# Designing a minibinder for NF-kappa-B inhibitor-like protein 1

How can a small protein cover a surface that mixes oily, polar and charged groups? The site on NF-kappa-B inhibitor-like protein 1 from Lates consists of helices and loops in which leucines and alanines lie among arginines, histidines and an aspartate. Covering nonpolar groups is generally favorable, but any polar group that loses its water needs a new partner. The binding effects and structures described here all come from computation, not from measurement.

Target sequence: AIKKRKTSLMVSNKQKRVWKYVEEGSLLKLKSYLRKHRDLDVNFSQGKRQRSPLHLACCLGDDAVLRLLLKHGTDVLQRDHKGDTALHTAANRALKHGKTGEEDREISWC

Starting binder, 65 residues: MNEVDKIIEEVFRETKVYFLKGKFNPYSRIIIIIMEEAVKISNSPRGKELLEFLKKSLEKYEKRQ

This is the structural model for those sequences.
């Protein structure tokens, strides 16, 4: 068995910090943290939806956080559990918002 | 057509109606931001044209606020 794979697949404490800041919309904290950790891999996936921080920012509609992630160096081709890229996620949110006229504010759905 | 170009075309086709009808919402800006990055990767004249259309549409509505 290849046990070293377990440590490479785990989301690190630094990566969890990035996720938390994106989830909270903590723009200045995220900006400072990414500048401090320029080599940090933010293309990790987590949760049942297998989403990256890029997917999360697009789902939440947080354009400032999104720009910080892109500037840091993210993989726009990364796919979640449904095979959706972050661009698909943003489009789906726009289409849902346009059809109902009401904002879906359940962050847990992201 | 590469994977990036395919994704650009799919999203444009699904969303252009909202931009043409002037239905601005918070995700309209998000789409443009991600599309900019995707177009940089594809570096295709078609992708650049589609991006410019979306950007001009959004700028028009932001001026009307």
């Amino acid at each position: 068995a290849i046990k070293k794979r377990k440590t490479s697949l785990m989301v690190s404490n630094k990566q969890k910090r990035v996720w938390k800041y994106v989830e909270e919309g903590s723009l200045l904290k995220l900006k400072s943290y990414l500048r401090k950790h320029r080599d940090l891999d933010v293309n990790f996936s987590q949760g049942k939806r297998q989403r990256s921080p890029l997917h999360l920012a697009c789902c939440l509609g947080d354009d400032a956080v999104l720009r910080l992630l892109l500037k840091h160096g993210t993989d726009v081709l990364q796919r979640d559990h449904k095979g959706d890229t972050a661009l698909h996620t943003a489009a789906n949110r726009a289409l849902k918002h346009g059809k109902t006229g009401e904002e879906d504010r359940e962050i847990s759905w992201c | 057509m590469n994977e990036v170009d395919k994704i650009i075309e799919e999203v444009f086709r699904e969303t252009k109606v909202y931009f043409l009808k002037g239905k601005f919402n918070p995700y309209s800006r998000i789409i443009i931001i991600i599309m900019e990055e995707a177009v940089k990767i594809s570096n295709s004249p078609r992708g650049k044209e589609l991006l410019e259309f979306l950007k001009k549409s959004l700028e028009k509505y932001e001026k009307r606020q």

The binder meets the site with two helices and the loop between them. Each variant is made from, and compared with, the best design so far, called the current lead. All binder residues mentioned are numbered below 50, and all target residues above 50.

## 1. What does Y18->F + Y27->E do to the starting design?

Result: The pair is predicted to be neutral, so the starting design remains the current lead. On helix 1, F18 gives up the tyrosine's contacts with target L95 and G98, which binder V17 and L20 take over. On helix 2, Y27 spans target C59 to G61 and hydrogen-bonds to R93 and the C59 backbone. E27 covers less, but stays against A94 and H97 and forms a salt bridge with R93. Gains and losses may cancel.

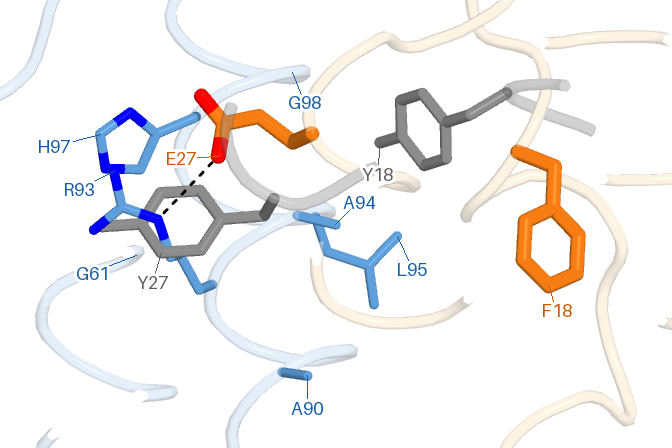
Y18->F and Y27->E near target R93, A94, L95 and H97, with old side chains in gray, new ones in orange and target residues in blue. Each close-up shows one of several predicted models, with close polar atoms joined by dashes; the discussion ignores those that don't recur across predictions.

## 2. How does helix 2 respond to I30->T + I34->V?

Result: Predicted affinity increases, and this variant becomes the current lead. I30 lies against target D63, along with C58, L66 and their neighbors. T30 keeps the C58 contact and hydrogen-bonds to D63, and a hydroxyl plausibly suits that carboxylate better than a hydrocarbon does. V34 still meets L66 and L87, though it no longer reaches L54, C58 or L70. Both smaller residues may fit more easily, but their contributions cannot be separated.

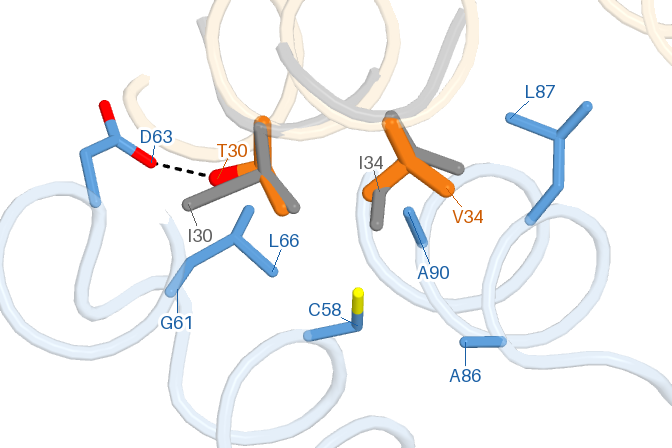
I30->T and I34->V among target C58, D63, L66, L87 and A90.

## 3. What follows from V4->M + V11->M on helix 1?

Result: The modelled interaction gets much weaker, and the pair is discarded. The methionines touch the same target residues as the valines: L77 from position 4, and L87 and H88 from position 11. Binder I7 loses contact with T85. Longer side chains may hold the helix away from the surface, though the contacts alone explain little of so large a drop.

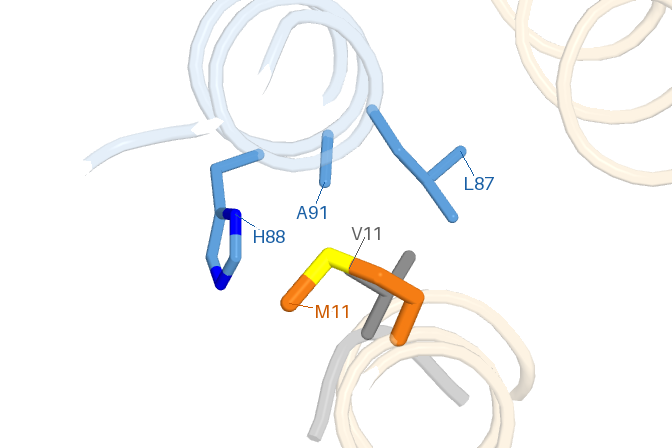
V11->M beside target L87, H88 and A91.

## 4. What is the effect of I31->M + A38->R?

Result: Predicted affinity decreases sharply, so the current lead stays. Both positions are on helix 2, where M31 meets target A90 and A91 just as isoleucine does. Alanine 38 only grazes V76, whereas R38 lies against V76 and L87 and hydrogen-bonds to T85. Binder T15 loses A91. The added contacts may not repay the cost of placing a charge among nonpolar groups, or methionine may fit poorly.

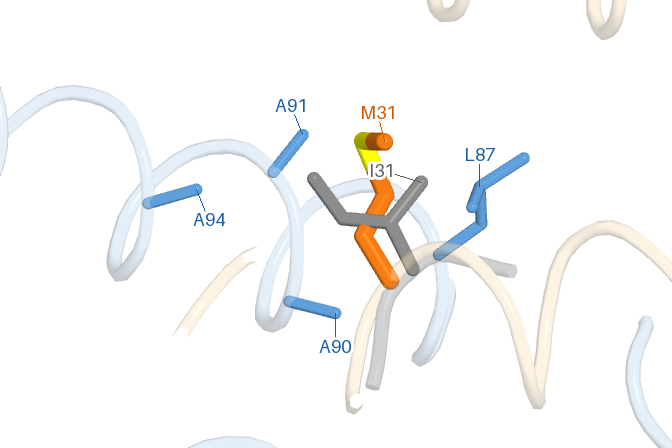
I31->M facing target L87, A90, A91 and A94.

## 5. How does the binder fare with R29->L + E37->L?

Result: This combination is predicted to be strongly deleterious and is dropped. In the current lead, R29 touches target D63, and E37 rests against L70 and V76. Neither leucine keeps a consistent target contact, and the binder adopts a different pose. The two charged residues may help orient helix 2, perhaps by marking which of its edges should stay in water.

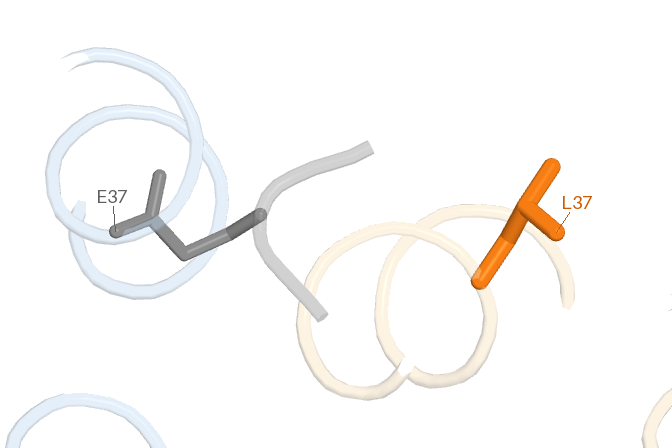
E37->L, with the old binder superimposed on the new pose and no target residue near enough to be drawn.

## 6. What happens with I41->L?

Result: Predicted affinity is essentially unchanged, and I41 is retained. Far along helix 2, leucine makes fuller contact with target V76 than isoleucine does. That contact is probably too peripheral to matter much.

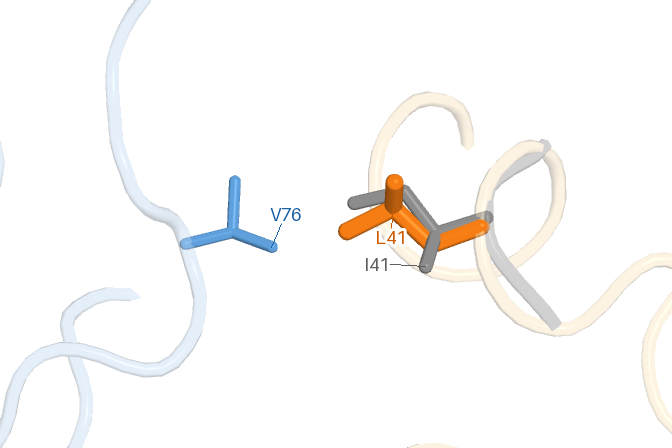
I41->L next to target V76.

## 7. What comes of E14->L + P26->K?

Result: The modelled interaction gets stronger, and both mutations enter the current lead. At the start of helix 2, proline only brushes target D63 and H97, while K26 hydrogen-bonds to the L60 backbone. Neighboring Y27 regains a hydrogen bond to the C59 backbone, lost in variant 2. On helix 1, L14 has only light contact with N92 and L95, much like the glutamate, but it removes a charge near a target leucine. Either change could account for the gain.

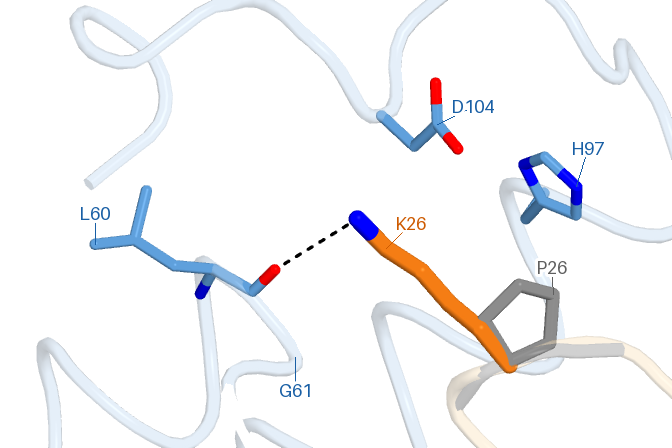
P26->K near target L60, G61, H97 and D104.

## 8. Where does V11->M + T30->Y leave the design?

Result: Predicted affinity falls steeply, and neither mutation is kept. M11 again preserves the contacts with target L87 and H88. Y30 trades threonine's hydrogen bond to D63 for one to the G61 backbone and leaves C58 and A90. On helix 1, I7, T15 and Y18 each lose a contact, which suggests that added bulk shifts the binder. Both variants containing M11 fare badly, but neither tests it alone.

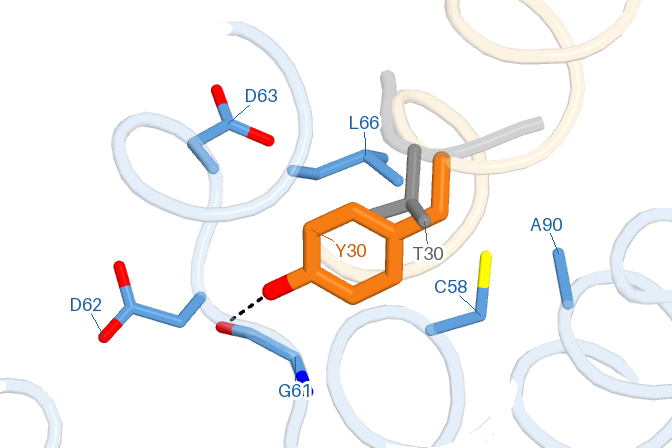
T30->Y among target C58, G61, D63, L66 and A90.

## 9. What does I7->K + E10->P mean for helix 1?

Result: The modelled interaction becomes far weaker, and the variant is set aside. I7 covers target T85, L87 and H88, whereas K7 only skims L77 and R79. P10 cannot supply glutamate's hydrogen bond to H88, and binder E3 loses its salt bridge with R79. Proline tends to disrupt helices and lysine is a poor cover for a nonpolar patch, so either could be responsible.

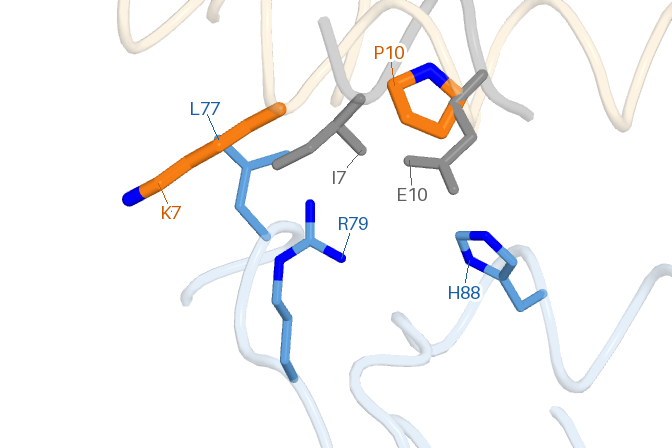
I7->K and E10->P with target L77, R79 and H88, the old binder superimposed on the new pose.

## 10. What is predicted for I33->K?

Result: Predicted affinity decreases, so I33 stays. This helix 2 isoleucine lies against target D63, L66 and R67. Lysine reaches L66, R67 and L70, but brings its positive charge close to that of R67, and repulsion is a likely cost. The hydrogen bonds from binder T30 to D63 and from N25 to the A94 backbone also disappear.

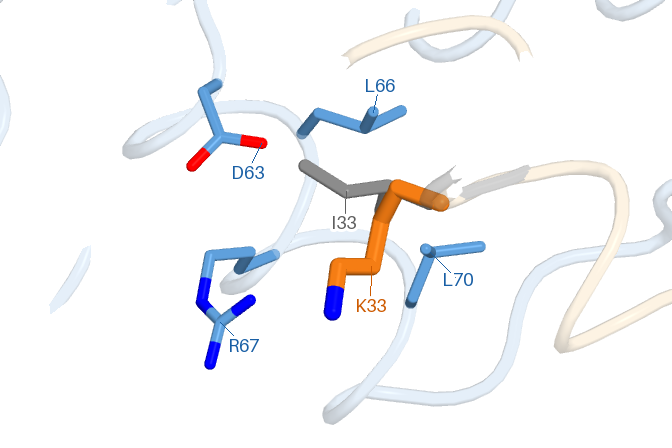
I33->K beside target D63, L66, R67 and L70.

## 11. How does V11->L + N25->V play out?

Result: The pair is predicted to be highly deleterious and is not carried forward. L11 keeps target L87 but exchanges H88 for A91, and binder I7 loses T85. In the loop, V25 touches A94 and H97, but its side chain cannot replace asparagine's hydrogen bond to the A94 backbone. That loss, crowding at position 11, or both may outweigh a new bond from Y18 to the L95 backbone.

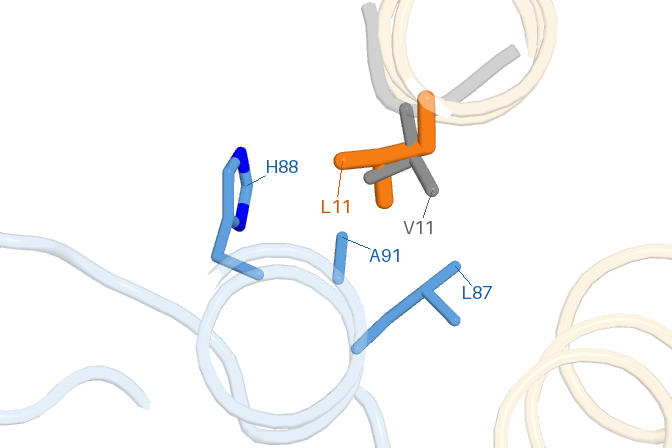
V11->L facing target L87, H88 and A91.

## 12. What changes with I7->H + T30->R?

Result: The modelled interaction gets considerably weaker, leaving the current lead in place. H7 hydrogen-bonds to target T85 and reaches L77, but loses H88. R30 bonds to the C58 and C59 backbone in place of D63, while binder K26 and Y27 lose their own bonds to that stretch of backbone. The long arginine may displace its neighbors, so new hydrogen bonds need not bring a net gain.

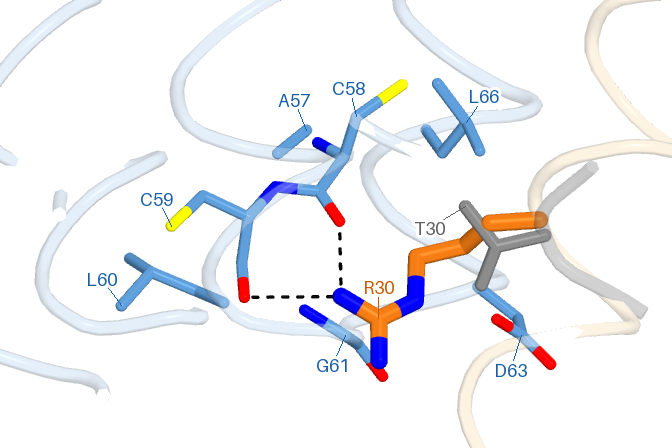
T30->R near target C58, C59, L60, G61 and D63.

## 13. What is the outcome of E3->L + I31->R?

Result: A large decrease in predicted affinity rules this variant out. Early in helix 1, L3 gives up the salt bridge with target R79. R31 keeps A91 but leaves A90, and binder M35 loses L87. Two alanines offer little to a charged side chain, so the drop may reflect a mismatch there as well as the missing salt bridge.

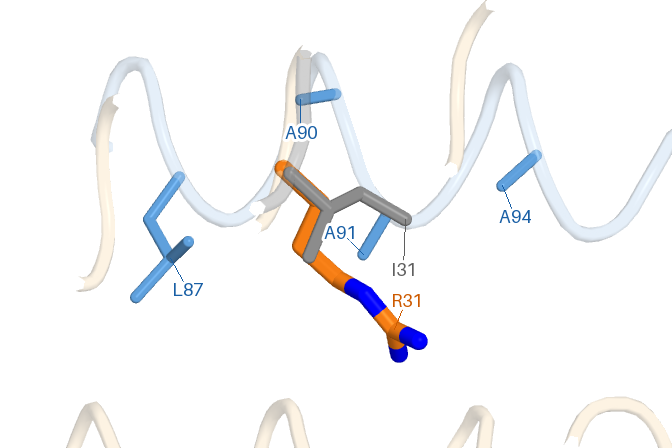
I31->R facing target L87, A90, A91 and A94.

## 14. How does M35->K affect the interface?

Result: This single mutation is predicted to be strongly deleterious, and M35 is retained. Lysine still touches target L87 from helix 2, but it probably pays to bring its charge into nonpolar surroundings. Farther away, binder Y18 loses A94 and Y27 loses its bond to the C59 backbone.

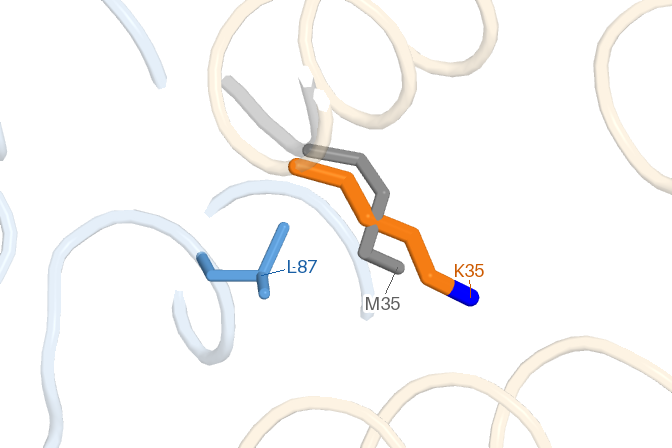
M35->K next to target L87.

## 15. What does A38->L do?

Result: The modelled interaction is about as strong as before, so A38 stays. Alanine has no consistent partner in the current lead. Leucine reaches target V76 and L87, while binder I7 loses T85, possibly an even trade. Since a larger residue fits here, bulk at position 38 is unlikely to explain variant 4 by itself.

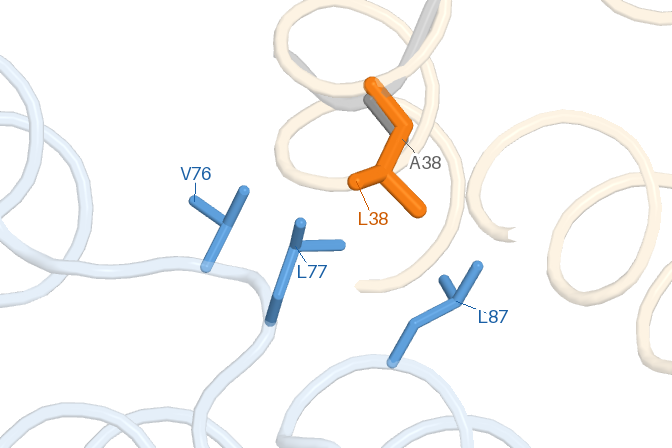
A38->L beside target V76, L77 and L87.

## 16. What results from V4->W + R29->N?

Result: Predicted affinity decreases greatly, and the pair is dropped. W4 adds target V76 to the existing L77 contact. N29 hydrogen-bonds to D63, which arginine only grazes in the current lead, while binder Y27 loses its bond to the C59 backbone. The contacts do not account for a drop this large. Crowding at position 4 and the loss of positive charge near D63 are both possible causes.

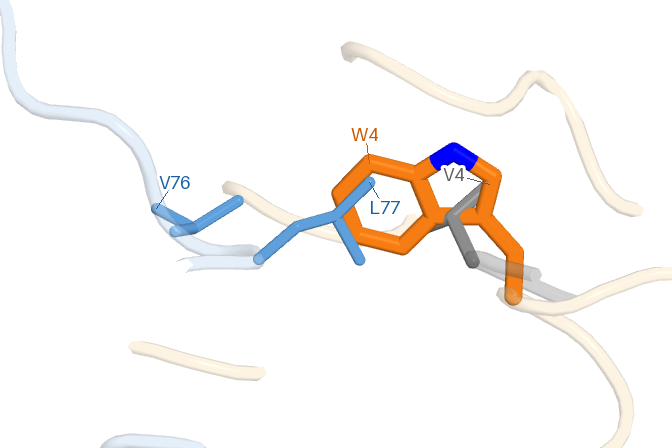
V4->W near target V76 and L77.

## 17. How does the design respond to M35->F?

Result: The mutation is predicted to be neutral and is not adopted. Phenylalanine lies against target L87, as methionine does. Alongside the lysine in variant 14, this suggests that nonpolar character matters more at position 35 than exact shape.

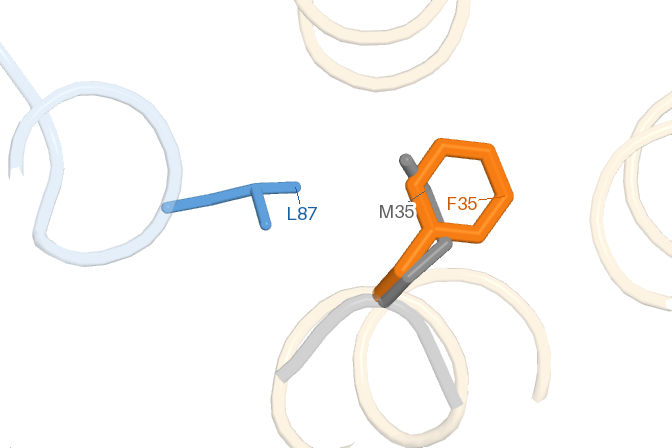
M35->F next to target L87.

## 18. What follows from Y18->Q?

Result: Predicted affinity increases, and Q18 joins the current lead. Tyrosine rests against target A94 and L95, whereas glutamine gives up that packing and hydrogen-bonds to the A94 backbone. An amide probably suits this end of the target helix, where backbone carbonyls tend to lack partners. The phenylalanine in variant 1 has no side-chain donor to offer.

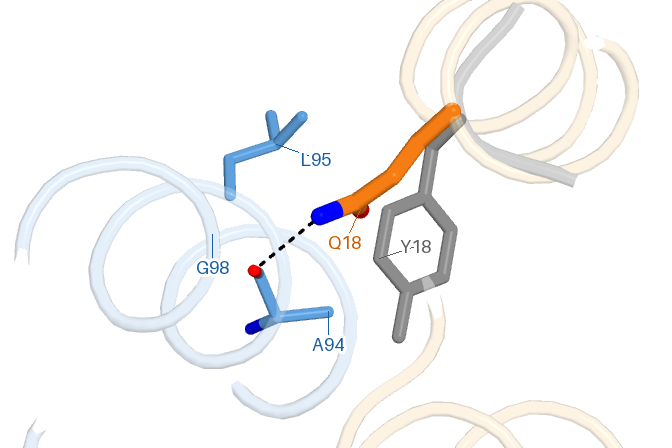
Y18->Q near target A94, L95 and G98.

## 19. What is the effect of E10->N?

Result: The modelled interaction is little changed, and E10 remains. Asparagine preserves the hydrogen bond from helix 1 to target H88, although binder I7 loses T85. Position 10 therefore seems not to need a negative charge.

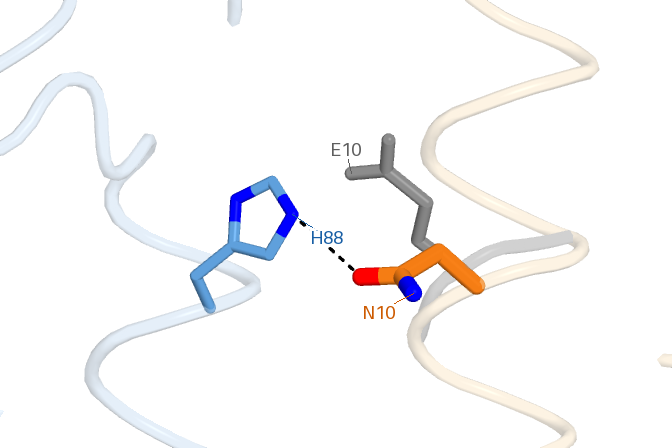
E10->N beside target H88.

## The final design and what the target wants

The best design is variant 18, which carries E14->L + Y18->Q + P26->K + I30->T + I34->V. Its predicted affinity is far higher than that of the starting binder, and its interface is modelled with confidence.

Final sequence: MNEVDKIIEEVFRLTKVQFLKGKFNKYSRTIIIVMEEAVKISNSPRGKELLEFLKKSLEKYEKRQ

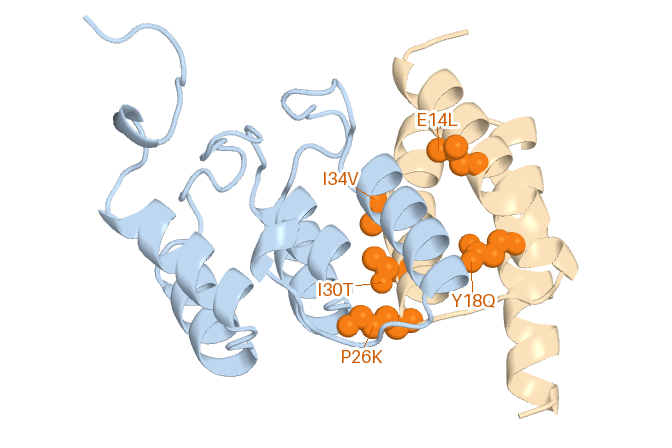
The final complex, with the target in pale blue, the binder in pale orange and side chains that differ from the start as orange spheres.

The predictions favor a compact nonpolar center. Binder V4, I7, V11, I31, I33, V34 and M35 cover a surface built around target L66, L77, L87, A90 and A91. Position 35 accepts methionine or phenylalanine, and leucine at 38 or 41 adds contact without a predicted benefit.

Around that center, the predictions favor well-placed polar groups. Q18 and N25 bond to the target's A94 backbone, K26 and Y27 to the L60 and C59 backbone, and T30 to D63. Binder E3 pairs with R79, position 10 offers glutamate or asparagine to H88, and E37 borders L70 and V76. Of the adopted mutations, only Q18 shows its predicted benefit in isolation.

The clearest things to avoid are lysine at 35, against target L87, and lysine at 33, beside R67. The models also disfavor every variant with a larger side chain at 4, 11 or 30, or a replacement at 7, 29 or 31, although each of those changes comes paired with another. Overall, the predictions favor a snug fit with matched polar partners over simply touching more of the target.